# A minibinder against a bacterial effector binding protein

The target is a transcription activator effector binding protein from Eubacteriales, or possibly one domain of it.

Target sequence: MEYEIVNITEKLLVGVGARTNNQSPNVTQIIGGLWQQLFGENLYLTMNQKKDDTTICLYDHYEADWTGDYDVTIGCEVNTIEGNEAYIVKHIQAGRYAKFILKGDMNQVVPMFWNKLWQMKELKRSYKSDFEHYINNDVQNSEIHMYISIE

Starting minibinder, 89 residues: DDDDDDKILKLNITLKINGKTYELEGTLDIEKFIFTIKNKDGRVLAEVSNGKVFRNEELSDLTDDEFKLFLFAAYQAIQTAYRLRFRKR

Predicted structure:
């Protein structure tokens, strides 16, 4: 699976979020619930000064690695905190990332990505922040940029 | 070596779009890559299969953009369960 090493600048994200871990019996309901909350309660439509209409799912504040607690935040990049008092505010850390570009049917490309990422032992993940940038909302013809923080 | 009972993911999904609440059952067949949304009566409202999208006329009050968001939000909710299986390993 091909990737590009990139340096990104800090991003301002507002959204909905929770703290959880992969061993929690309700982790699926928690994270899936954030997606339902964002789109089902008009929160996506009412964000002030969104940079664009794309969505981001951010994982950060890892206790250790994928085995421990982390924050998950689902939302949009914005130009200002002002007028966004109903949301959780996050600063996506500037730094080095492995960027993967997924294109195609979301049902196929996203599971394939996660399965292949687990096999990439050479990738020195730092667990500072990882995020999924959903460029469009077209499930059939998705473009998704996965950013994995690295040392 | 074979773990066939994990091929179908199911999740109850609640969405509120345009002031209407939808109580849904989503299923994802991870071997065939078929994603299906049913209402509480078991009627298929939407399905993504083999690069094709089915939309039941019961969703005709949604705009095309609202339907895309409906499908995207429901899919993200259920795909979380599939994605997390790989993050545990």
């Amino acid at each position: 699976m091909e990737y590009e090493i990139v340096n990104i600048t800090e991003k301002l994200l507002v959204g909905v979020g929770a703290r959880t871990n992969n061993q929690s019996p309700n982790v699926t309901q928690i994270i899936g619930g954030l997606w339902q909350q964002l789109f089902g309660e008009n929160l996506y439509l009412t964000m002030n000064q969104k940079k664009d209409d794309t969505t981001i799912c951010l994982y950060d504040h890892y206790e250790a690695d994928w085995t421990g607690d982390y924050d998950v935040t689902i939302g949009c990049e914005v130009n200002t905190i002002e007028g966004n008092e109903a949301y959780i505010v996050k600063h996506i850390q500037a730094g080095r990332y492995a960027k993967f570009i997924l294109k195609g049917d979301m049902n196929q490309v996203v599971p394939m990505f996660w399965n292949k990422l687990w096999q990439m032992k050479e990738l020195k993940r730092s667990y500072k922040s990882d995020f999924e940038h959903y460029i469009n909302n077209d499930v059939q013809n998705s473009e998704i940029h996965m950013y994995i923080s690295i040392e | 070596d074979d773990d066939d009972d994990d091929k179908i993911l199911k999740l109850n999904i609640t969405l509120k779009i345009n002031g209407k609440t939808y109580e849904l059952e989503g299923t994802l067949d991870i071997e065939k890559f078929i994603f299906t949304i049913k209402n509480k009566d078991g009627r298929v409202l939407a399905e993504v299969s083999n690069g094709k999208v089915f939309r039941n006329e019961e969703l005709s009050d949604l705009t095309d953009d609202e339907f895309k968001l409906f499908l995207f939000a429901a899919y993200q909710a259920i795909q979380t369960a599939y994605r997390l299986r790989f993050r545990k390993r």

The site combined helical residues of the target, including Trp35, Phe39, Met106 and Trp114, with Glu132 and Tyr134 on a strand and Val139 and Gln140 in a loop. The binder met it mainly with one helix, flanked by contacts from its strands and loops. All structures and changes in binding were computed, and none was measured. Each mutant was made from, and compared with, the best design up to that point, called the working design.

## 1. Alanine 77 to lysine

Ala77, on the binder's helix, packed against the target's Gly32 and Gln36. When introduced into this binder, lysine had essentially no predicted effect on binding. It kept the Gly32 contact but lost Gln36, and nearby contacts were rearranged, perhaps with gains offsetting losses. The starting sequence remained the working design.

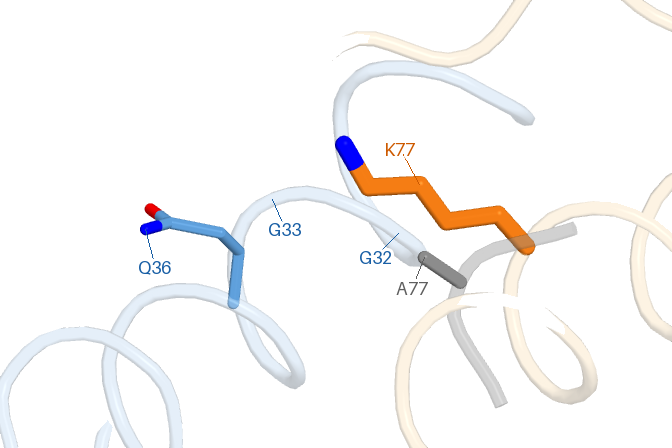
Alanine 77 (gray) to lysine (orange), with the target's Gly32, Gly33 and Gln36 in blue. Here and below, any dashes link polar atoms that lie close in one sampled model; the discussion ignores those that don't recur across predictions.

## 2. Glutamine 76 to phenylalanine

The binder's neighboring Gln76 rested against the target's Trp35 and Tyr134. Phenylalanine was worth a look, because it severely impaired predicted binding. The complex could not be modelled with confidence, and the mutation was dropped. A rigid ring may simply have been too bulky for this spot.

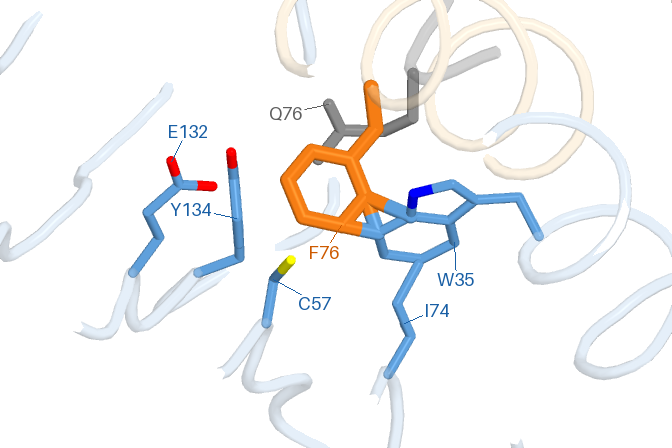
Glutamine 76 to phenylalanine, with the target's Trp35, Glu132 and Tyr134.

## 3. Leucine 28 to phenylalanine

Leu28, on the binder's second strand, only grazed the target's Asn107. Against the target, the phenylalanine form was predicted to perform on a par with the working design. The ring did reach Asn107, but probably gained little from lying against a polar amide. Leucine stayed.

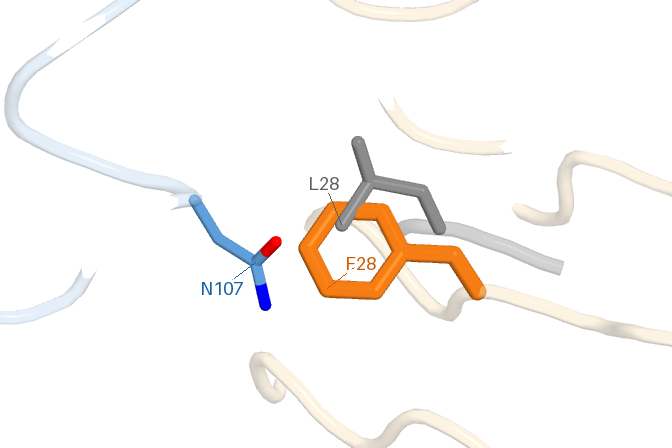
Leucine 28 to phenylalanine, beside the target's Asn107.

## 4. Lysine 16 to arginine

Lys16, on the binder's first strand, lay against the target's Gly40. Introducing arginine left computed binding about where it was. Arginine made the same contact with the same charge, so the target presumably had little to distinguish them by. It was not kept.

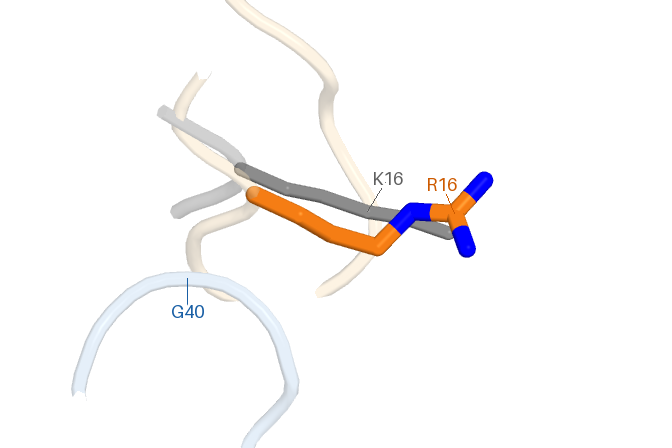
Lysine 16 to arginine, beside the target's Gly40.

## 5. Phenylalanine 33 to asparagine

Phe33, on the binder's third strand, leaned on the target's Asn107 and Gln108. Asparagine deserved attention, because it improved predicted binding. Its amide hydrogen-bonded to the target's Asp105 and Asn107, and farther off the binder's Arg87 gained a backbone hydrogen bond with the target's Asn22. This polar patch seemed to prefer a neutral hydrogen-bonding partner to a hydrophobic ring. The mutant became the working design.

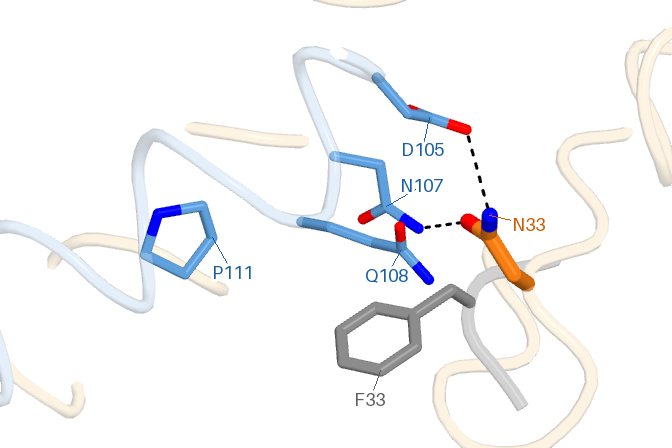
Phenylalanine 33 to asparagine, with the target's Asp105, Asn107 and Gln108.

## 6. Arginine 89 to lysine

The binder's last residue, Arg89, brushed the target's Trp66. The lysine form performed much like the working design in the prediction. Lysine settled against the target's Trp118 instead, but a chain end is often mobile, and such a contact may be worth little. Arginine was retained.

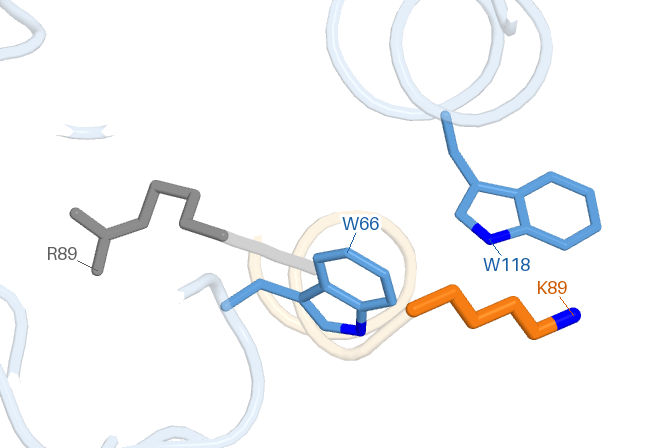
Arginine 89 to lysine, with the old binder superposed on the new pose and the target's Trp66 and Trp118 shown.

## 7. Leucine 28 to lysine

In the working design, the binder's Leu28 now packed against the target's Asn107. Putting lysine there had no appreciable effect on modelled binding. Lysine kept the contact, although the binder's Asn33 and Tyr75 lost their hydrogen bonds to Asn107. With both a ring and a charge tolerated, this looked like an undemanding edge position. Leucine again stayed.

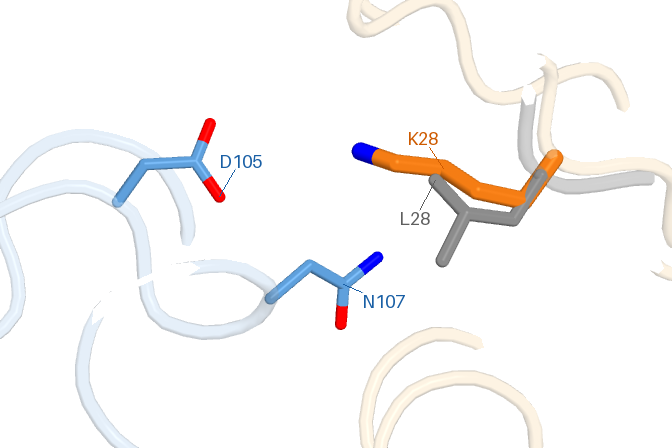
Leucine 28 to lysine, with the target's Asp105 and Asn107.

## 8. Glutamine 76 to serine

The binder's Gln76 still sat against the target's Trp35 and Tyr134. Serine was of interest, because it hardly moved predicted binding. It touched only Trp35, while the binder's Gln79 picked up a hydrogen bond to Tyr134, possibly compensating. The position apparently accepted a smaller polar residue far more readily than phenylalanine. The working design kept glutamine.

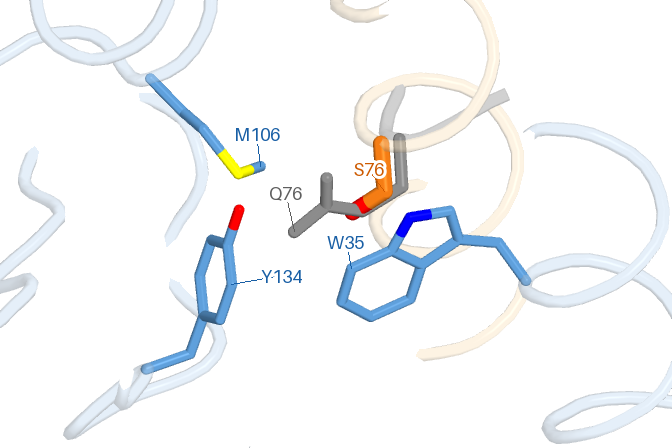
Glutamine 76 to serine, with the target's Trp35, Met106 and Tyr134.

## 9. Glycine 51 to leucine and lysine 88 to isoleucine

Both binder residues lay in loops, Gly51 just reaching the target's Gln140 and Lys88 skimming its Asn22 and Trp66. Against the target, the double mutant was computed to do about as well as the working design. Leu51 remained a marginal contact, and Ile88 packed against Asn22. Neither seemed to find a hydrophobic partner, and neither was carried forward.

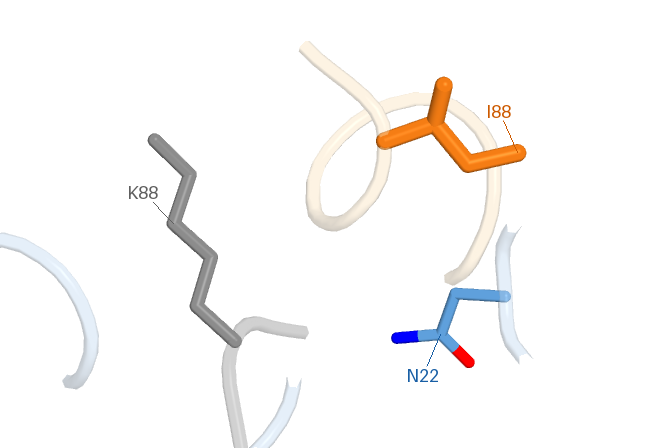
Lysine 88 to isoleucine beside the target's Asn22, with the old binder superposed on the new pose.

## 10. Glutamine 79 to methionine

Gln79, on the binder's helix, packed against the target's Asn107. When introduced into this binder, methionine impaired predicted binding and was set aside. It touched the same residue, so the contacts offered no clear explanation. One possibility is that a long nonpolar side chain was a poor neighbor for the asparagine's amide.

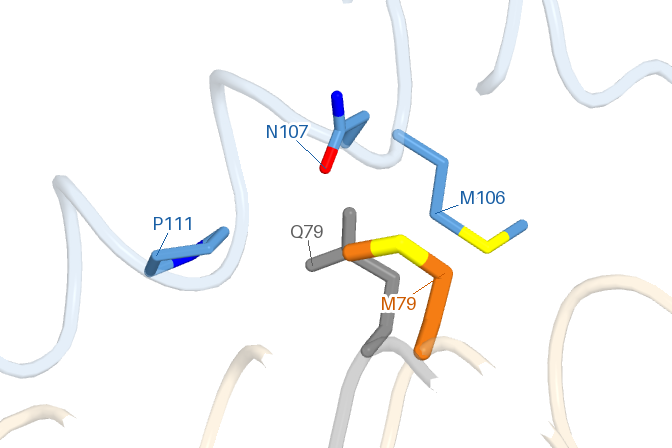
Glutamine 79 to methionine, with the target's Met106, Asn107 and Pro111.

## 11. Tyrosine 82 to phenylalanine

The binder's Tyr82 lay against the target's Pro111. Phenylalanine was worth examining, because removing the hydroxyl left predicted binding largely unmoved. The ring still packed on the proline, suggesting that the hydroxyl added little to this contact. The working design was unchanged.

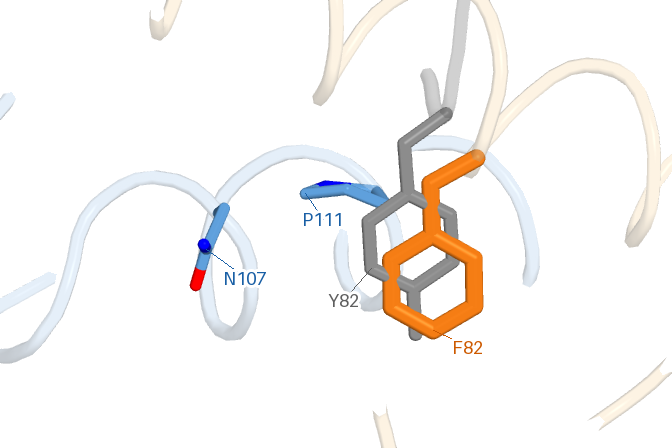
Tyrosine 82 to phenylalanine, with the target's Asn107 and Pro111.

## 12. Leucine 71 to arginine

Leu71, on the binder's helix, made only glancing contact with the target's Val139. The arginine form was predicted to perform far worse than the working design, gave no reliable model of the complex, and was discarded. So slight a contact could hardly explain that loss. Leucine may have supported the binder's own fold, or the charge may have been ill suited to nonpolar surroundings.

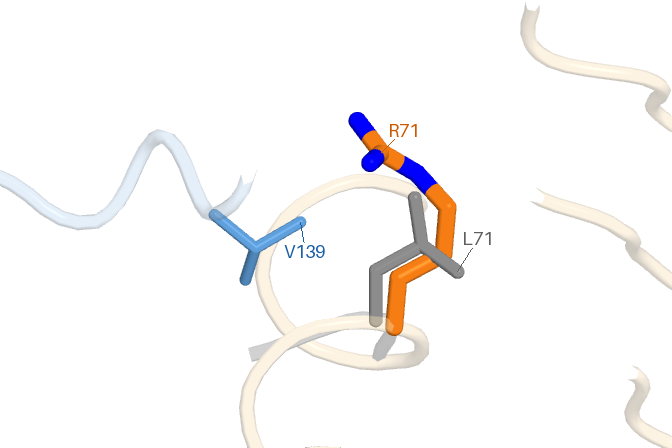
Leucine 71 to arginine near the target's Val139, with the mutant superposed on the earlier design's pose.

## 13. Alanine 77 to lysine, with Asn33 present

The binder's Ala77 still packed against the target's Gly32 and Gln36. Introduced into this background, lysine improved predicted binding and joined the working design. As before, it touched only Gly32, but now the binder's Gln76 gained a hydrogen bond to the target's Trp35 and packing against its Met106. The benefit may have come from a small reseating of the helix. The only sequence difference from mutant 1 was Asn33, so the effect seemed to depend on context.

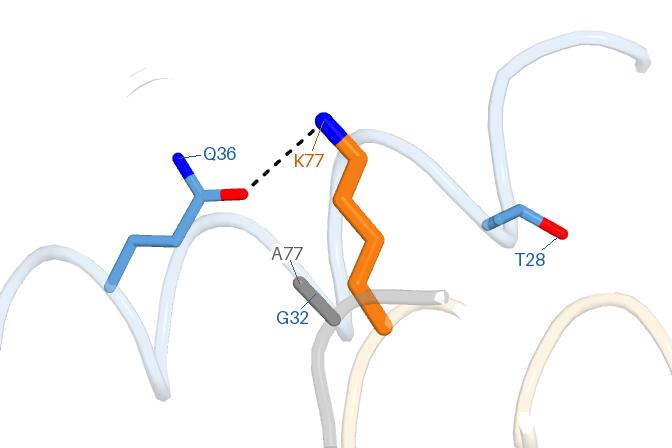
Alanine 77 to lysine, with the target's Thr28, Gly32 and Gln36.

## 14. Asparagine 33 to glutamate

The binder's Asn33 hydrogen-bonded to the target's Asp105 and packed against its Gln108. Glutamate merited a look, because it sharply weakened predicted binding. It hydrogen-bonded to Gln108 but lost Asp105. A carboxylate cannot normally donate a hydrogen bond and would repel the aspartate, which probably explains why polarity alone was not enough. Asparagine stayed.

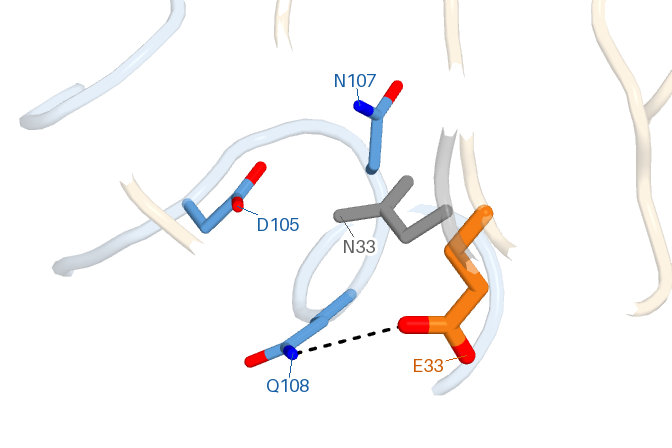
Asparagine 33 to glutamate, with the target's Asp105, Asn107 and Gln108.

## 15. Alanine 73 to isoleucine and phenylalanine 86 to methionine

On the binder's helix, Ala73 had no consistent contact with the target, while Phe86 packed against the target's Pro111 and Asn115. The double mutant outperformed the working design in the prediction and replaced it. Ile73 reached the target's Gln36 and Phe39, plausibly filling space that alanine had left empty, and the flexible Met86 lay against its Trp118. Since the mutations came together, neither could be given the credit.

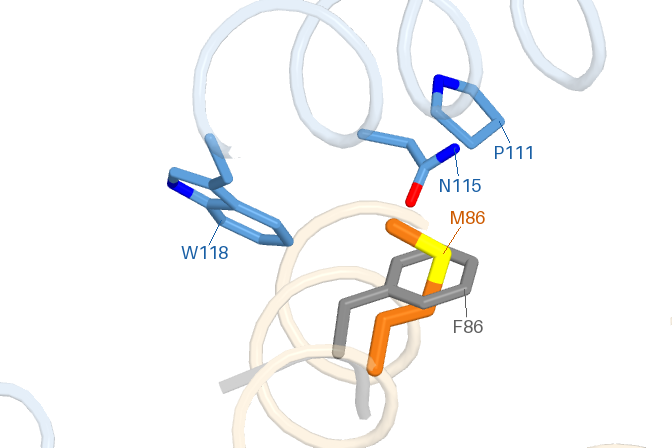
Phenylalanine 86 to methionine, with the target's Pro111, Asn115 and Trp118.

## 16. Glutamine 79 to serine

The binder's Gln79 now hydrogen-bonded to the target's Asn107 and packed against its Val110. Introducing serine made no real difference to computed binding. Serine scarcely reached Val110, but the binder's Asn33 recovered its hydrogen bond to Asn107. Taken with the methionine result, this suggested that polarity mattered more here than length. Glutamine was retained.

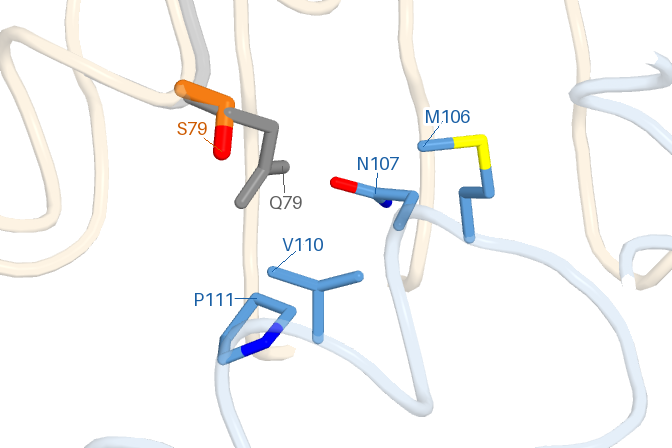
Glutamine 79 to serine, with the target's Asn107, Val110 and Pro111.

## 17. Tyrosine 75 to asparagine and glutamine 76 to glycine

The binder's Tyr75 covered the target's Met106, Asn107 and Val139, while its Gln76 both packed against and hydrogen-bonded to the target's Trp35 and Tyr134. This pair of mutations was instructive, because it greatly impaired predicted binding. Asn75 hydrogen-bonded to Asn107 and still touched Val139 but lost Met106, and Gly76 made no lasting contact. Lost central packing and glycine's tendency to destabilize helices could both have contributed, though the mutations' effects could not be separated. Both were dropped.

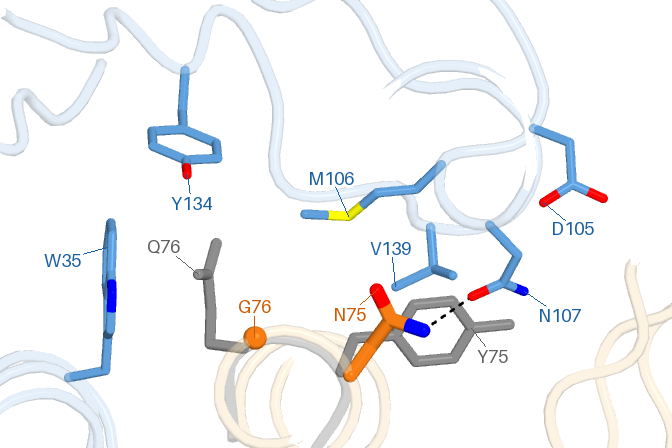
Tyrosine 75 to asparagine and glutamine 76 to glycine, with the target's Trp35, Met106, Asn107, Tyr134 and Val139.

## 18. Valine 53 to isoleucine

Val53, on the binder's fifth strand, packed against the target's Gln140. Against the target, the isoleucine form was predicted to perform better than the working design, and it was kept. Isoleucine, also well suited to strands, had the same partner and may have fitted it more snugly. Elsewhere the binder's Asn18 gained a hydrogen bond to the target's Asn42 while other contacts were lost, so the source of the gain was uncertain.

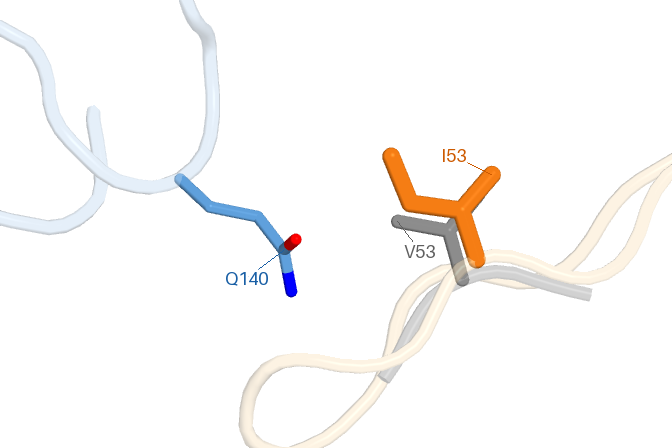
Valine 53 to isoleucine, beside the target's Gln140.

## The final design

Mutant 18 was the best overall, with a confidently modelled interface and predicted binding far better than at the start. It carried phenylalanine 33 to asparagine, valine 53 to isoleucine, alanine 73 to isoleucine, alanine 77 to lysine and phenylalanine 86 to methionine.

Final sequence: DDDDDDKILKLNITLKINGKTYELEGTLDIEKNIFTIKNKDGRVLAEVSNGKIFRNEELSDLTDDEFKLFLFIAYQKIQTAYRLRMRKR

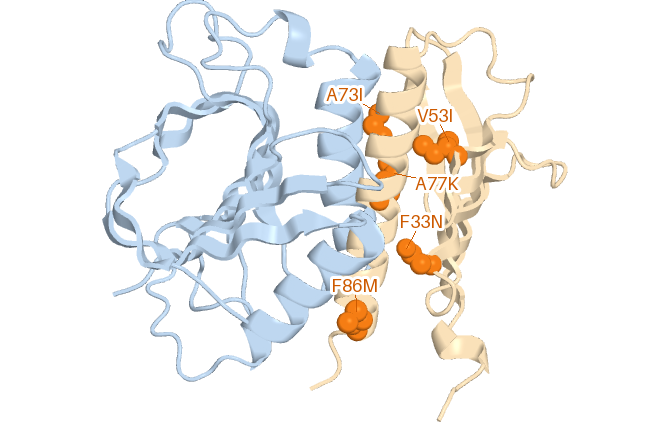
The final complex, with the target in pale blue, the binder in pale orange and the side chains that differ from the start as orange spheres.

## What this target wants from a binder

The predictions favored a helix with a hydrophobic face. The binder's Leu69, Phe72, Ile73 and Tyr75 together covered the target's Trp35, Phe39, Met106 and Val139. Farther along, the binder's Tyr82 and Met86 met the target's Pro111, its Arg83 formed a salt bridge with the target's Glu132, and its Arg87 lay against the target's Trp66 and Trp118. Of these, positions 69, 72, 83 and 87 were never varied, so their importance was inferred from the models alone.

Beside that face, the predictions favored neutral polar residues on the binder: glutamine or serine at 76 and 79, and asparagine at 33, facing the target's Asp105. They also favored isoleucine at 53, the pairing of Ile73 with Met86, and lysine at 77 once Asn33 was present. Binder positions 16, 28, 51, 88 and 89 tolerated the replacements tried, and either tyrosine or phenylalanine served at 82.

The binder changes they argued against were a negative charge at 33, arginine at 71, a bulky ring at 76, methionine at 79, and stripping back the side chains at 75 and 76 together.